The target is a haloacid dehalogenase from Ferroplasmaceae.

Target sequence: MKKLLLFDVDGTLMEESPTHTESFNYACRKVYGVETDIYSFPRHGMTDTGILYGLLERAGLDDAKISVHINDALKIMLEYVKNNIKPEDYKLLNGVNTALKEFYDLGYTLGLLTGNIQGVAELRAEKAGISKYFSTGGYGSDSMIRSELVLYALKRLGIKIDLMNVYLIGDTPLDIKAARDAGARAIAVATGIYKIDELKNADLSLNSLEEKNKIIEFLKNQ

Starting minibinder: MTKRERKLFDAKFYLKHAERNFKLVKMIYREQAAEYSPEELGSLERMRVSLAKEIVELREEIRELE

A model of the two together, with the target as the first chain:
């Protein structure tokens, strides 16, 4: 029975990337000629495309003007990250490397599920030395709908896995909602900005991936 | 900006985002359904229902704040 584990990146596998965060303001300025403030924007749990729309709408642009250049903005964000990436942009959270290796060695299929655009997520995973564990992914460049990223990850995998055997591991209530909306299961870790009592709606809630043995035990009982 | 004005702005932002996503899911049903398995179509239906509920709740919140 195959199980697919889909991991969010920021707040789950890695600390947030300052360079990726800065790339939003850069792209808005470069492509649209507007100044924005990513740091005052409620971005956690959103996709990169959704964040761009929000920043630009707050700056006064309508959807029609935004949509014309949105793909150029995403490309400029990727270029910015490629040119400016530093070690703090791919710093693994405690226990992540050990957990991923053990899940992989136990035969679980692993993938990414992140609001980051694909190129940013892949570059950060490669730099962190964890890309070898992942067979698939769903990325913010695929859709603004977080739960739809689960479907993209499954299509890319090319192996049929029942959604009840798909587990989204994330650090936000939006990750829990995305799993439920997709028909998948949710495992929450309190390693982002949310406390564990804000994540109780998940099928399993943990303080961090250091508790990987609880995940393994939970998965064996499914 | 007052706390009330901030809450109203945020609710309108999230409503616009939810409405955009709702249109996207409907377009997928209309134009791309053949590309999805019955299970995946079930997931899209859950997404649609969740977005519709969110839209109703946000519209009520906006009405209460205005």
């Amino acid at each position: 029975m195959k199980k697919l584990l889909l991991f969010d990146v920021d707040g789950t596998l890695m600390e947030e990337s300052p360079t990726h965060t800065e790339s939003f303001n850069y792209a808005c300025r470069k492509v649209y000629g507007v100044e924005t403030d990513i740091y005052s924007f409620p971005r956690h749990g959103m996709t990169d495309t959704g964040i761009l729309y929000g920043l630009l709408e707050r700056a006064g642009l309508d959807d029609a003007k935004i949509s014309v250049h949105i793909n150029d903005a995403l490309k400029i964000m990727l270029e910015y990250v490629k040119n400016n990436i530093k070690p703090e942009d791919y710093k693994l959270l405690n226990g992540v490397n050990t957990a991923l290796k053990e899940f992989y060695d136990l035969g679980y299929t692993l993938g990414l599920l992140t609001g980051n655009i694909q190129g940013v997520a892949e570059l950060r995973a490669e730099k962190a030395g964890i890309s070898k564990y992942f067979s698939t992914g769903g990325y913010g460049s695929d859709s603004m709908i977080r739960s739809e990223l689960v479907l993209y990850a499954l299509k890319r995998l090319g192996i049929k896995i029942d959604l009840m055997n798909v587990y989204l591991i994330g650090d936000t209530p939006l990750d829990i909602k995305a799993a439920r909306d997709a028909g998948a299961r949710a495992i929450a870790v309190a390693t982002g900005i949310y406390k564990i009592d804000e994540l109780k709606n998940a099928d399993l809630s943990l303080n961090s991936l250091e508790e990987k043995n609880k995940i393994i035990e939970f998965l064996k009982n499914q | 900006m007052t706390k009330r004005e901030r809450k109203l702005f945020d609710a309108k932002f999230y409503l616009k985002h939810a409405e955009r996503n709702f249109k996207l899911v409907k377009m997928i049903y209309r134009e791309q359904a053949a590309e999805y398995s019955p299970e995946e179509l079930g997931s899209l239906e859950r997404m649609r229902v969740s977005l519709a509920k969110e839209i109703v709740e946000l519209r009520e919140e906006i009405r209460e704040l205005e």

Nothing here has been assayed: all structures and effects on binding are a model's predictions.

## Trial 1: N21E and S50Y

In predicted binding, N21E with S50Y loses to the starting design, which stays as the template, meaning the best design so far. The binder gains an acid on helix 1 and a bulky aromatic on helix 2. Neither design is placed reliably on the target, so contacts can't explain the loss.

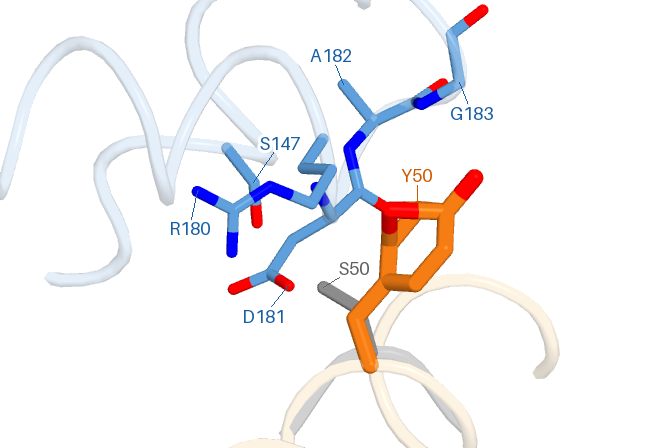
S50Y near target Ser147, Arg180 and Asp181, with the old binder overlaid on the new pose, the old side chain gray, the new one orange and target residues blue. Only one of the repeated predictions is pictured each time, with dashes for its possible hydrogen bonds; the description keeps to bonds found in a majority of the models.

## Trial 2: V25K, Y36R and M47R

Following V25K, Y36R and M47R, the target is expected to be bound worse than by the template. Largely hydrophobic side chains on the binder's helix 1, loop and helix 2 all turn positive. With no trustworthy pose, the blame can't be assigned to any one of them.

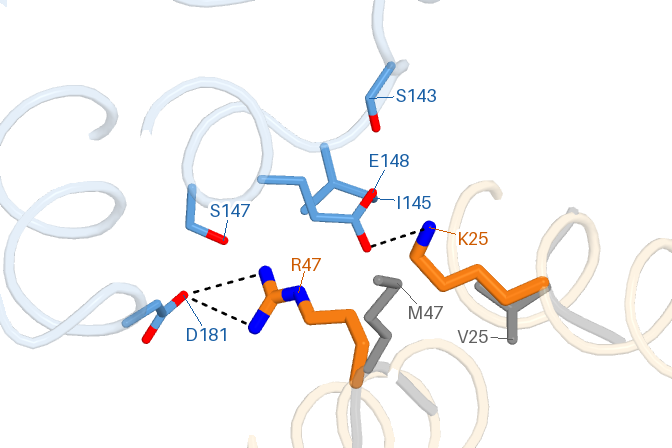
M47R and V25K near target Ile145, Glu148 and Asp181, with the old binder overlaid on the new pose.

## Trial 3: N21E and E39K

The predicted effect of N21E with E39K is that binding gets weaker. One adds a negative charge to the binder's helix 1, and the other reverses a charge on helix 2. N21E now features in two losses, but never alone, and the binding geometry remains uncertain.

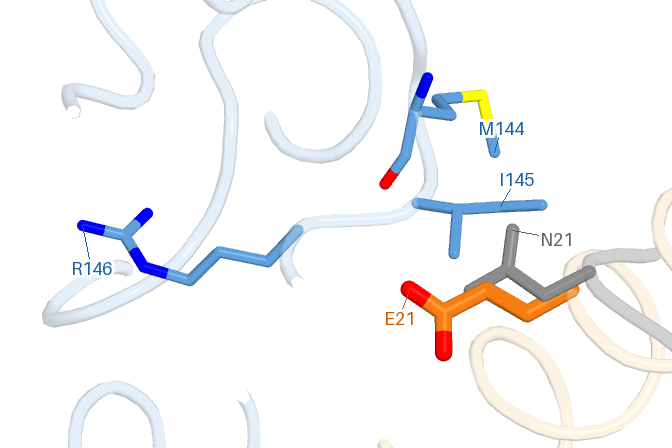
N21E beside target Met144, Ile145 and Arg146.

## Trial 4: E40R

Carrying E40R, the binder forms a weaker modelled interaction than the template does. This swaps an acid on helix 2 for a longer, positive side chain. The loss belongs to this one mutation, though there are no dependable contacts to say why.

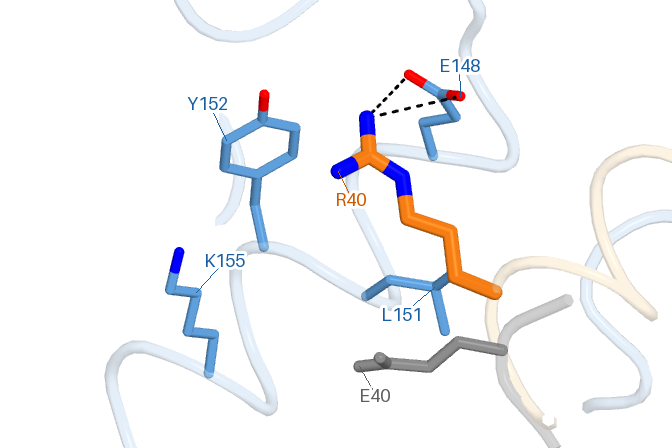
E40R with target Glu148, Leu151 and Lys155.

## Trial 5: H17N, M47I and S50E

Computed binding strength for the H17N, M47I and S50E variant is lower than for the template. The binder's helix 1 trades a ring for a small amide, while helix 2 gains a branched hydrophobe and an acid. Neither design docks convincingly, leaving the cause open.

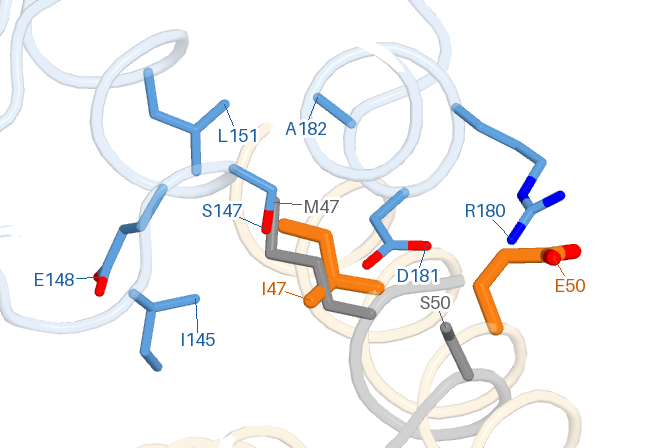
M47I and S50E near target Ser147, Leu151 and Asp181.

## Trial 6: K16R and R46T

The K16R and R46T variant is predicted to bind less avidly than the template. The first mutation keeps a positive charge on helix 1. The second removes one from helix 2 and brings in threonine, generally a poorer helix former. The poses are too uncertain to show which matters.

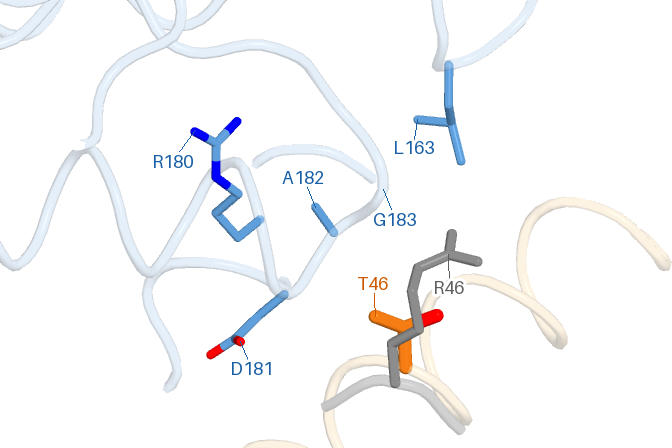
R46T near target Asp181, Ala182 and Gly183.

## Trial 7: K16Y

Between K16Y and the template, the predicted advantage goes to the template. A flexible, charged side chain on the binder's helix 1 becomes a neutral aromatic, again with no reliable contacts to interpret.

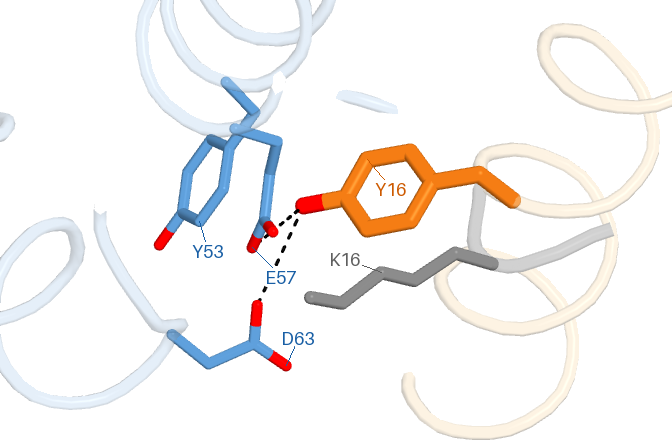
K16Y with target Tyr53, Glu57 and Asp63.

## Trial 8: F9N, Y36L and E40Q

After F9N, Y36L and E40Q, the target is expected to be bound about as well as by the template. In the variant, binder Asn9 on helix 1 grazes target Arg58, and binder Gln40 on helix 2 just reaches target Leu151. The binder's loop residue Leu36 finds no lasting partner. The template offers no settled pose for comparison, and the mutations aren't kept.

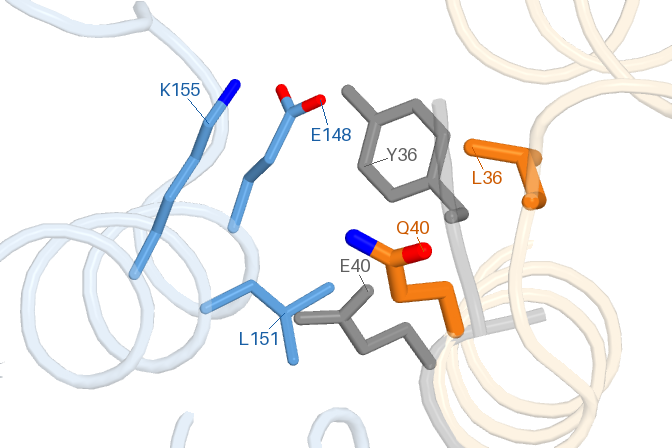
E40Q and Y36L near target Glu148, Leu151 and Lys155.

## Trial 9: N21S

The predicted effect of N21S is much stronger binding. Where the template has no well-defined pose, the variant packs its Ser21, on helix 1, against Ile145 in a target loop. A plausible reading is that the smaller side chain lets the helix approach that loop more closely than asparagine allows. That would also fit the two losses containing the longer Glu21, although both carry other mutations. This variant becomes the template.

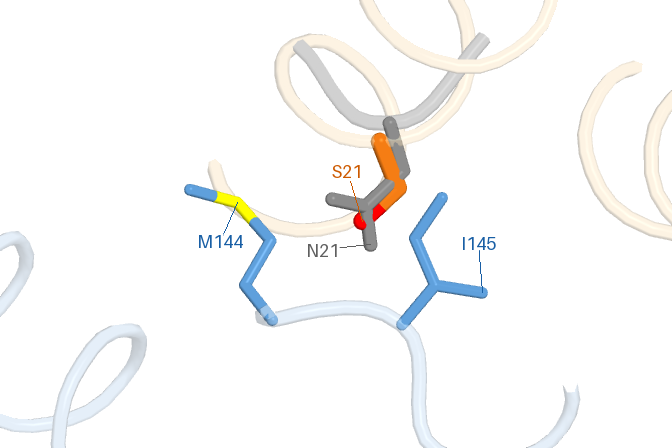
N21S beside target Met144 and Ile145.

## Trial 10: M27R

With M27R, the binder's modelled interaction roughly matches the template's. Neither methionine nor arginine at this helix 1 position holds a contact with the target, which probably explains why the new charge is tolerated. Packing between binder Tyr36 and target Lys155 disappears at no evident cost. The template keeps Met27.

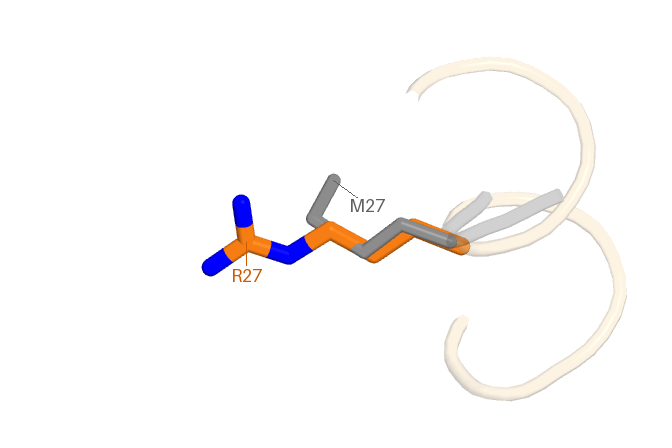
M27R, with no target residue near enough to draw.

## Trial 11: M47Y

Predicted binding strength for M47Y is far lower than for the template. Binder Met47, on helix 2, lies against target Ser147, Glu148, Leu151 and Asp181, and with tyrosine there the binder no longer has a reliable placement. Methionine is slim and flexible, so a broad, rigid ring probably doesn't fit the same space between these target helices. Met47 stays.

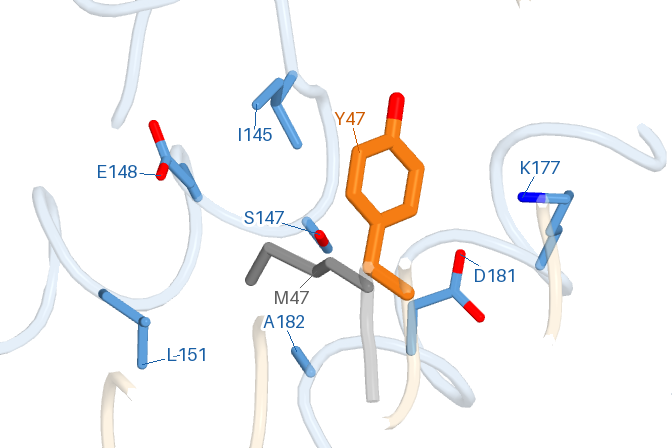
M47Y among target Ser147, Glu148, Leu151 and Asp181.

## Trial 12: E39S

The E39S variant is expected to bind about as well as the template. On helix 2, binder Glu39 forms a salt bridge with target Lys160, rests on target Leu163 and hydrogen bonds to its backbone, but also sits near the like charge of target Asp162. Serine only brushes Leu163. Relief from repulsion may offset the lost attractions, or the position may simply contribute little. The template is unchanged.

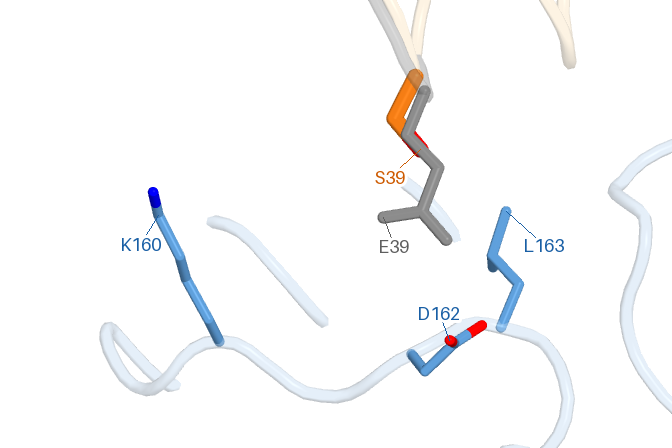
E39S with target Lys160, Asp162 and Leu163.

## Trial 13: F9A and M47I

Against the template, F9A with M47I has the advantage in predicted binding. On helix 1, binder Phe9 packs against target Phe41, Pro42 and Arg58, whereas Ala9 makes a backbone hydrogen bond to that arginine. Next door, binder Asp10 gains a salt bridge with it too, so removing the ring may free Arg58 for polar partners.

On helix 2, binder Ile47 retains methionine's contacts with target Ser147 and Asp181 but not Glu148 or Leu151. Elsewhere, binder Phe13 and Leu24 gain packing against target Gly50 and Met144, respectively. Binder Arg6 loses its hydrogen bond to the target's Ser40 backbone, and binder Arg20 and Tyr36 stop packing against target Asp63 and Lys155. Neither mutation is isolated, and both enter the template.

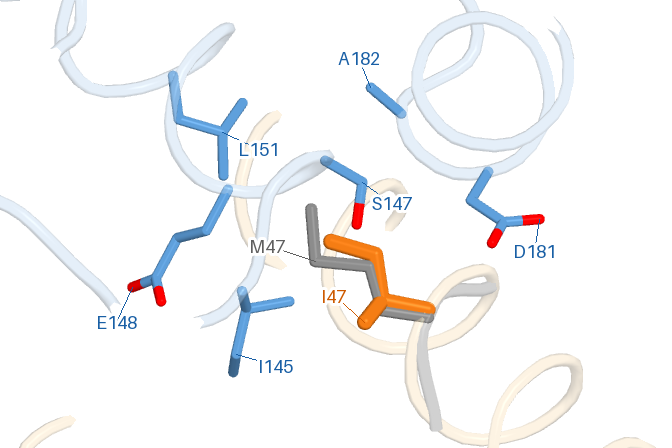
M47I among target Ser147, Glu148, Leu151 and Asp181.

## Trial 14: L24N

Following L24N, the target is predicted to be bound far worse than by the template. Binder Leu24, on helix 1, covers target Met144 and Ile145, while the polar asparagine makes no persistent contact. The damage runs along the helix: binder Ala9 loses its hydrogen bond to target Arg58, and binder Phe13 and His17 lose their packing against target Gly50 and Met144. Binder Tyr36 regains target Lys155, which doesn't compensate. Leu24 looks like a hydrophobic anchor for the whole helix, and it stays.

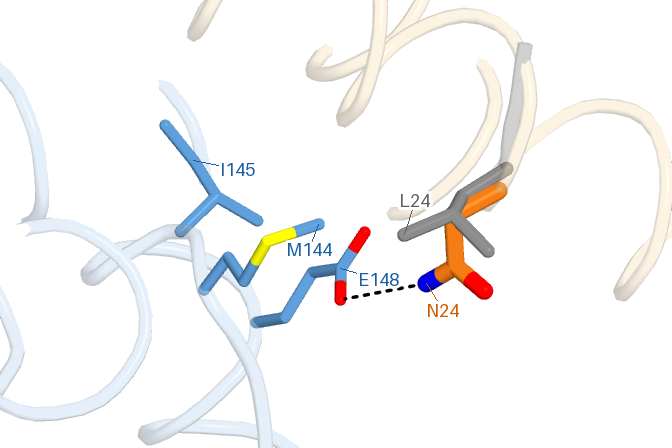
L24N beside target Met144, Ile145 and Glu148.

## Trial 15: A9F, E39S and L51F

The expected effect of A9F, E39S and L51F is that binding gets neither much stronger nor much weaker. Restoring binder Phe9 brings back its packing against target Phe41, Pro42 and Arg58, and the earlier contacts of binder Arg6 and Arg20 return. Target Arg58, however, loses its hydrogen bond and salt bridge to binder positions 9 and 10, and binder Phe13 leaves target Gly50.

On helix 2, binder Ser39 gives up the salt bridge to target Lys160 and only skims target Leu163. Binder Phe51 reaches target Ile145, where leucine has no stable contact. Gains and losses may be cancelling, and none of these mutations is kept from this trial.

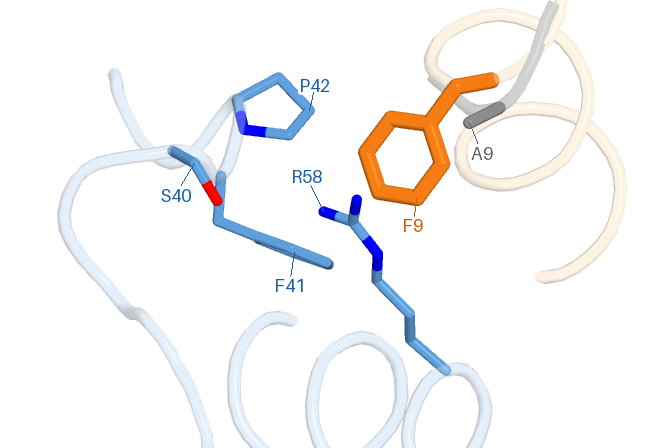
A9F with target Phe41, Pro42 and Arg58.

## Trial 16: E40Q, I47M and L51F

Carrying E40Q, I47M and L51F, the binder forms a stronger predicted interaction than the template does. All three sit on helix 2. Binder Gln40 trades glutamate's salt bridge with target Lys155 for packing against target Leu151. Binder Met47 recovers target Glu148 and Leu151 while keeping Ser147 and Asp181, and binder Phe51 again reaches target Ile145.

Binder Tyr36 also settles onto target Leu151, while binder Glu39 loses its bridge to target Lys160 and binder Arg46 leaves target Gly183. Better burial of the target's hydrophobic Leu151 and Ile145 plausibly outweighs the lost salt bridges, which are often worth little when exposed to water. The credit belongs to the set, which becomes the template.

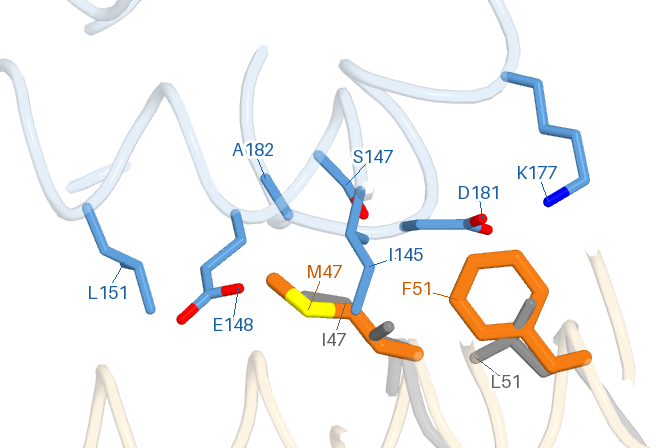
I47M and L51F near target Ile145, Glu148, Leu151 and Asp181.

## Trial 17: D10E, H17L and E39L

Modelled binding strength for the D10E, H17L and E39L variant is far lower than for the template. Binder Asp10 touches target Pro42 and pairs with target Arg58, but Glu10 holds neither despite its identical charge. Further along helix 1, Leu17 only grazes target Met46 and Met144, where histidine packs against both. On helix 2, Leu39 removes the like-charge pairing with target Asp162, but loses the hydrogen bond to target Leu163 and most contact with both.

Binder Ala9 also loses target Arg58, and binder Phe13 and Tyr14 come off target Pro42, though binder Arg46 regains target Gly183. This suggests a poorly seated helix 1, without showing which mutation is responsible. The template stands.

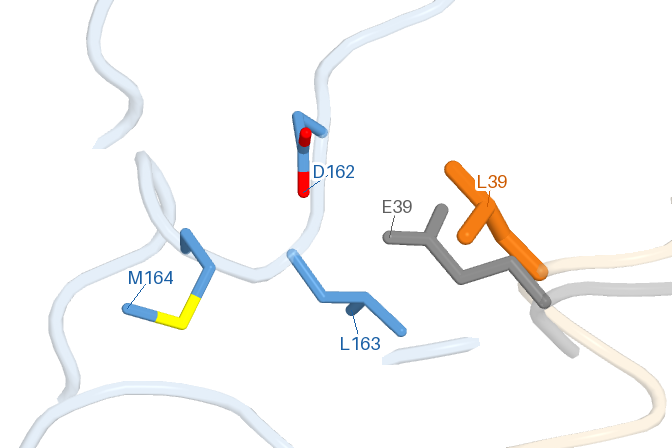
E39L beside target Asp162, Leu163 and Met164.

## What this target wants

The best design is the trial 16 variant, which differs from the start by F9A, N21S, E40Q and L51F. It has a confidently modelled interface and is predicted to bind far better than the starting design.

Final sequence: MTKRERKLADAKFYLKHAERSFKLVKMIYREQAAEYSPEQLGSLERMRVSFAKEIVELREEIRELE

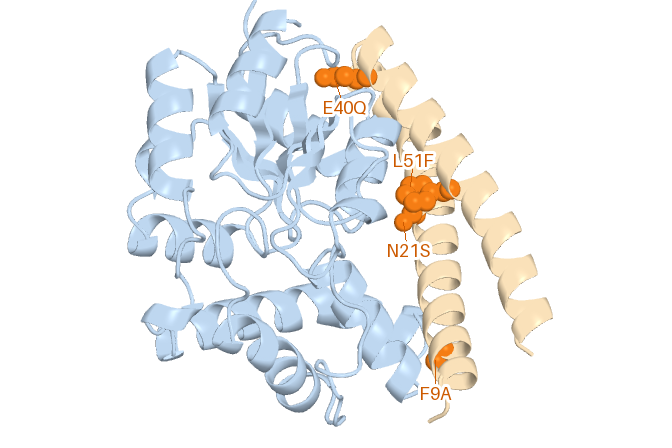
The whole final complex, with the target pale blue, the binder pale orange and side chains that differ from the start as orange spheres.

On helix 1, the predictions favor a small residue at binder position 21 and a hydrophobic one at 24, both against target Ile145. Single mutations support both Ser21 and Leu24. Binder Ala9 and Asp10 engage target Arg58, and binder His17 lies against target Met46 and Met144, though the evidence for these comes from combined mutations. Binder Phe13 and Tyr14 cover target Pro42, and binder Arg20 pairs with target Glu57 and Asp63, but these positions are untested.

On helix 2, the predictions favor flexible Met47, neutral Gln40 and aromatic Phe51 as a group, covering target Leu151 and Ile145. Isoleucine also appears tolerated at 47. Polar contacts complete this face in the model: binder Ser43, Arg46, Ser50 and Glu54 bond with the patch formed by target Lys177, Asp181 and Ala182.

The predictions argue against tyrosine at binder position 47, asparagine at 21 or 24, the D10E, H17L and E39L combination and, at least in the starting design, E40R and K16Y. M27R and E39S make little difference. Overall, a close fit around the target's hydrophobic residues seems to matter more than preserving every salt bridge.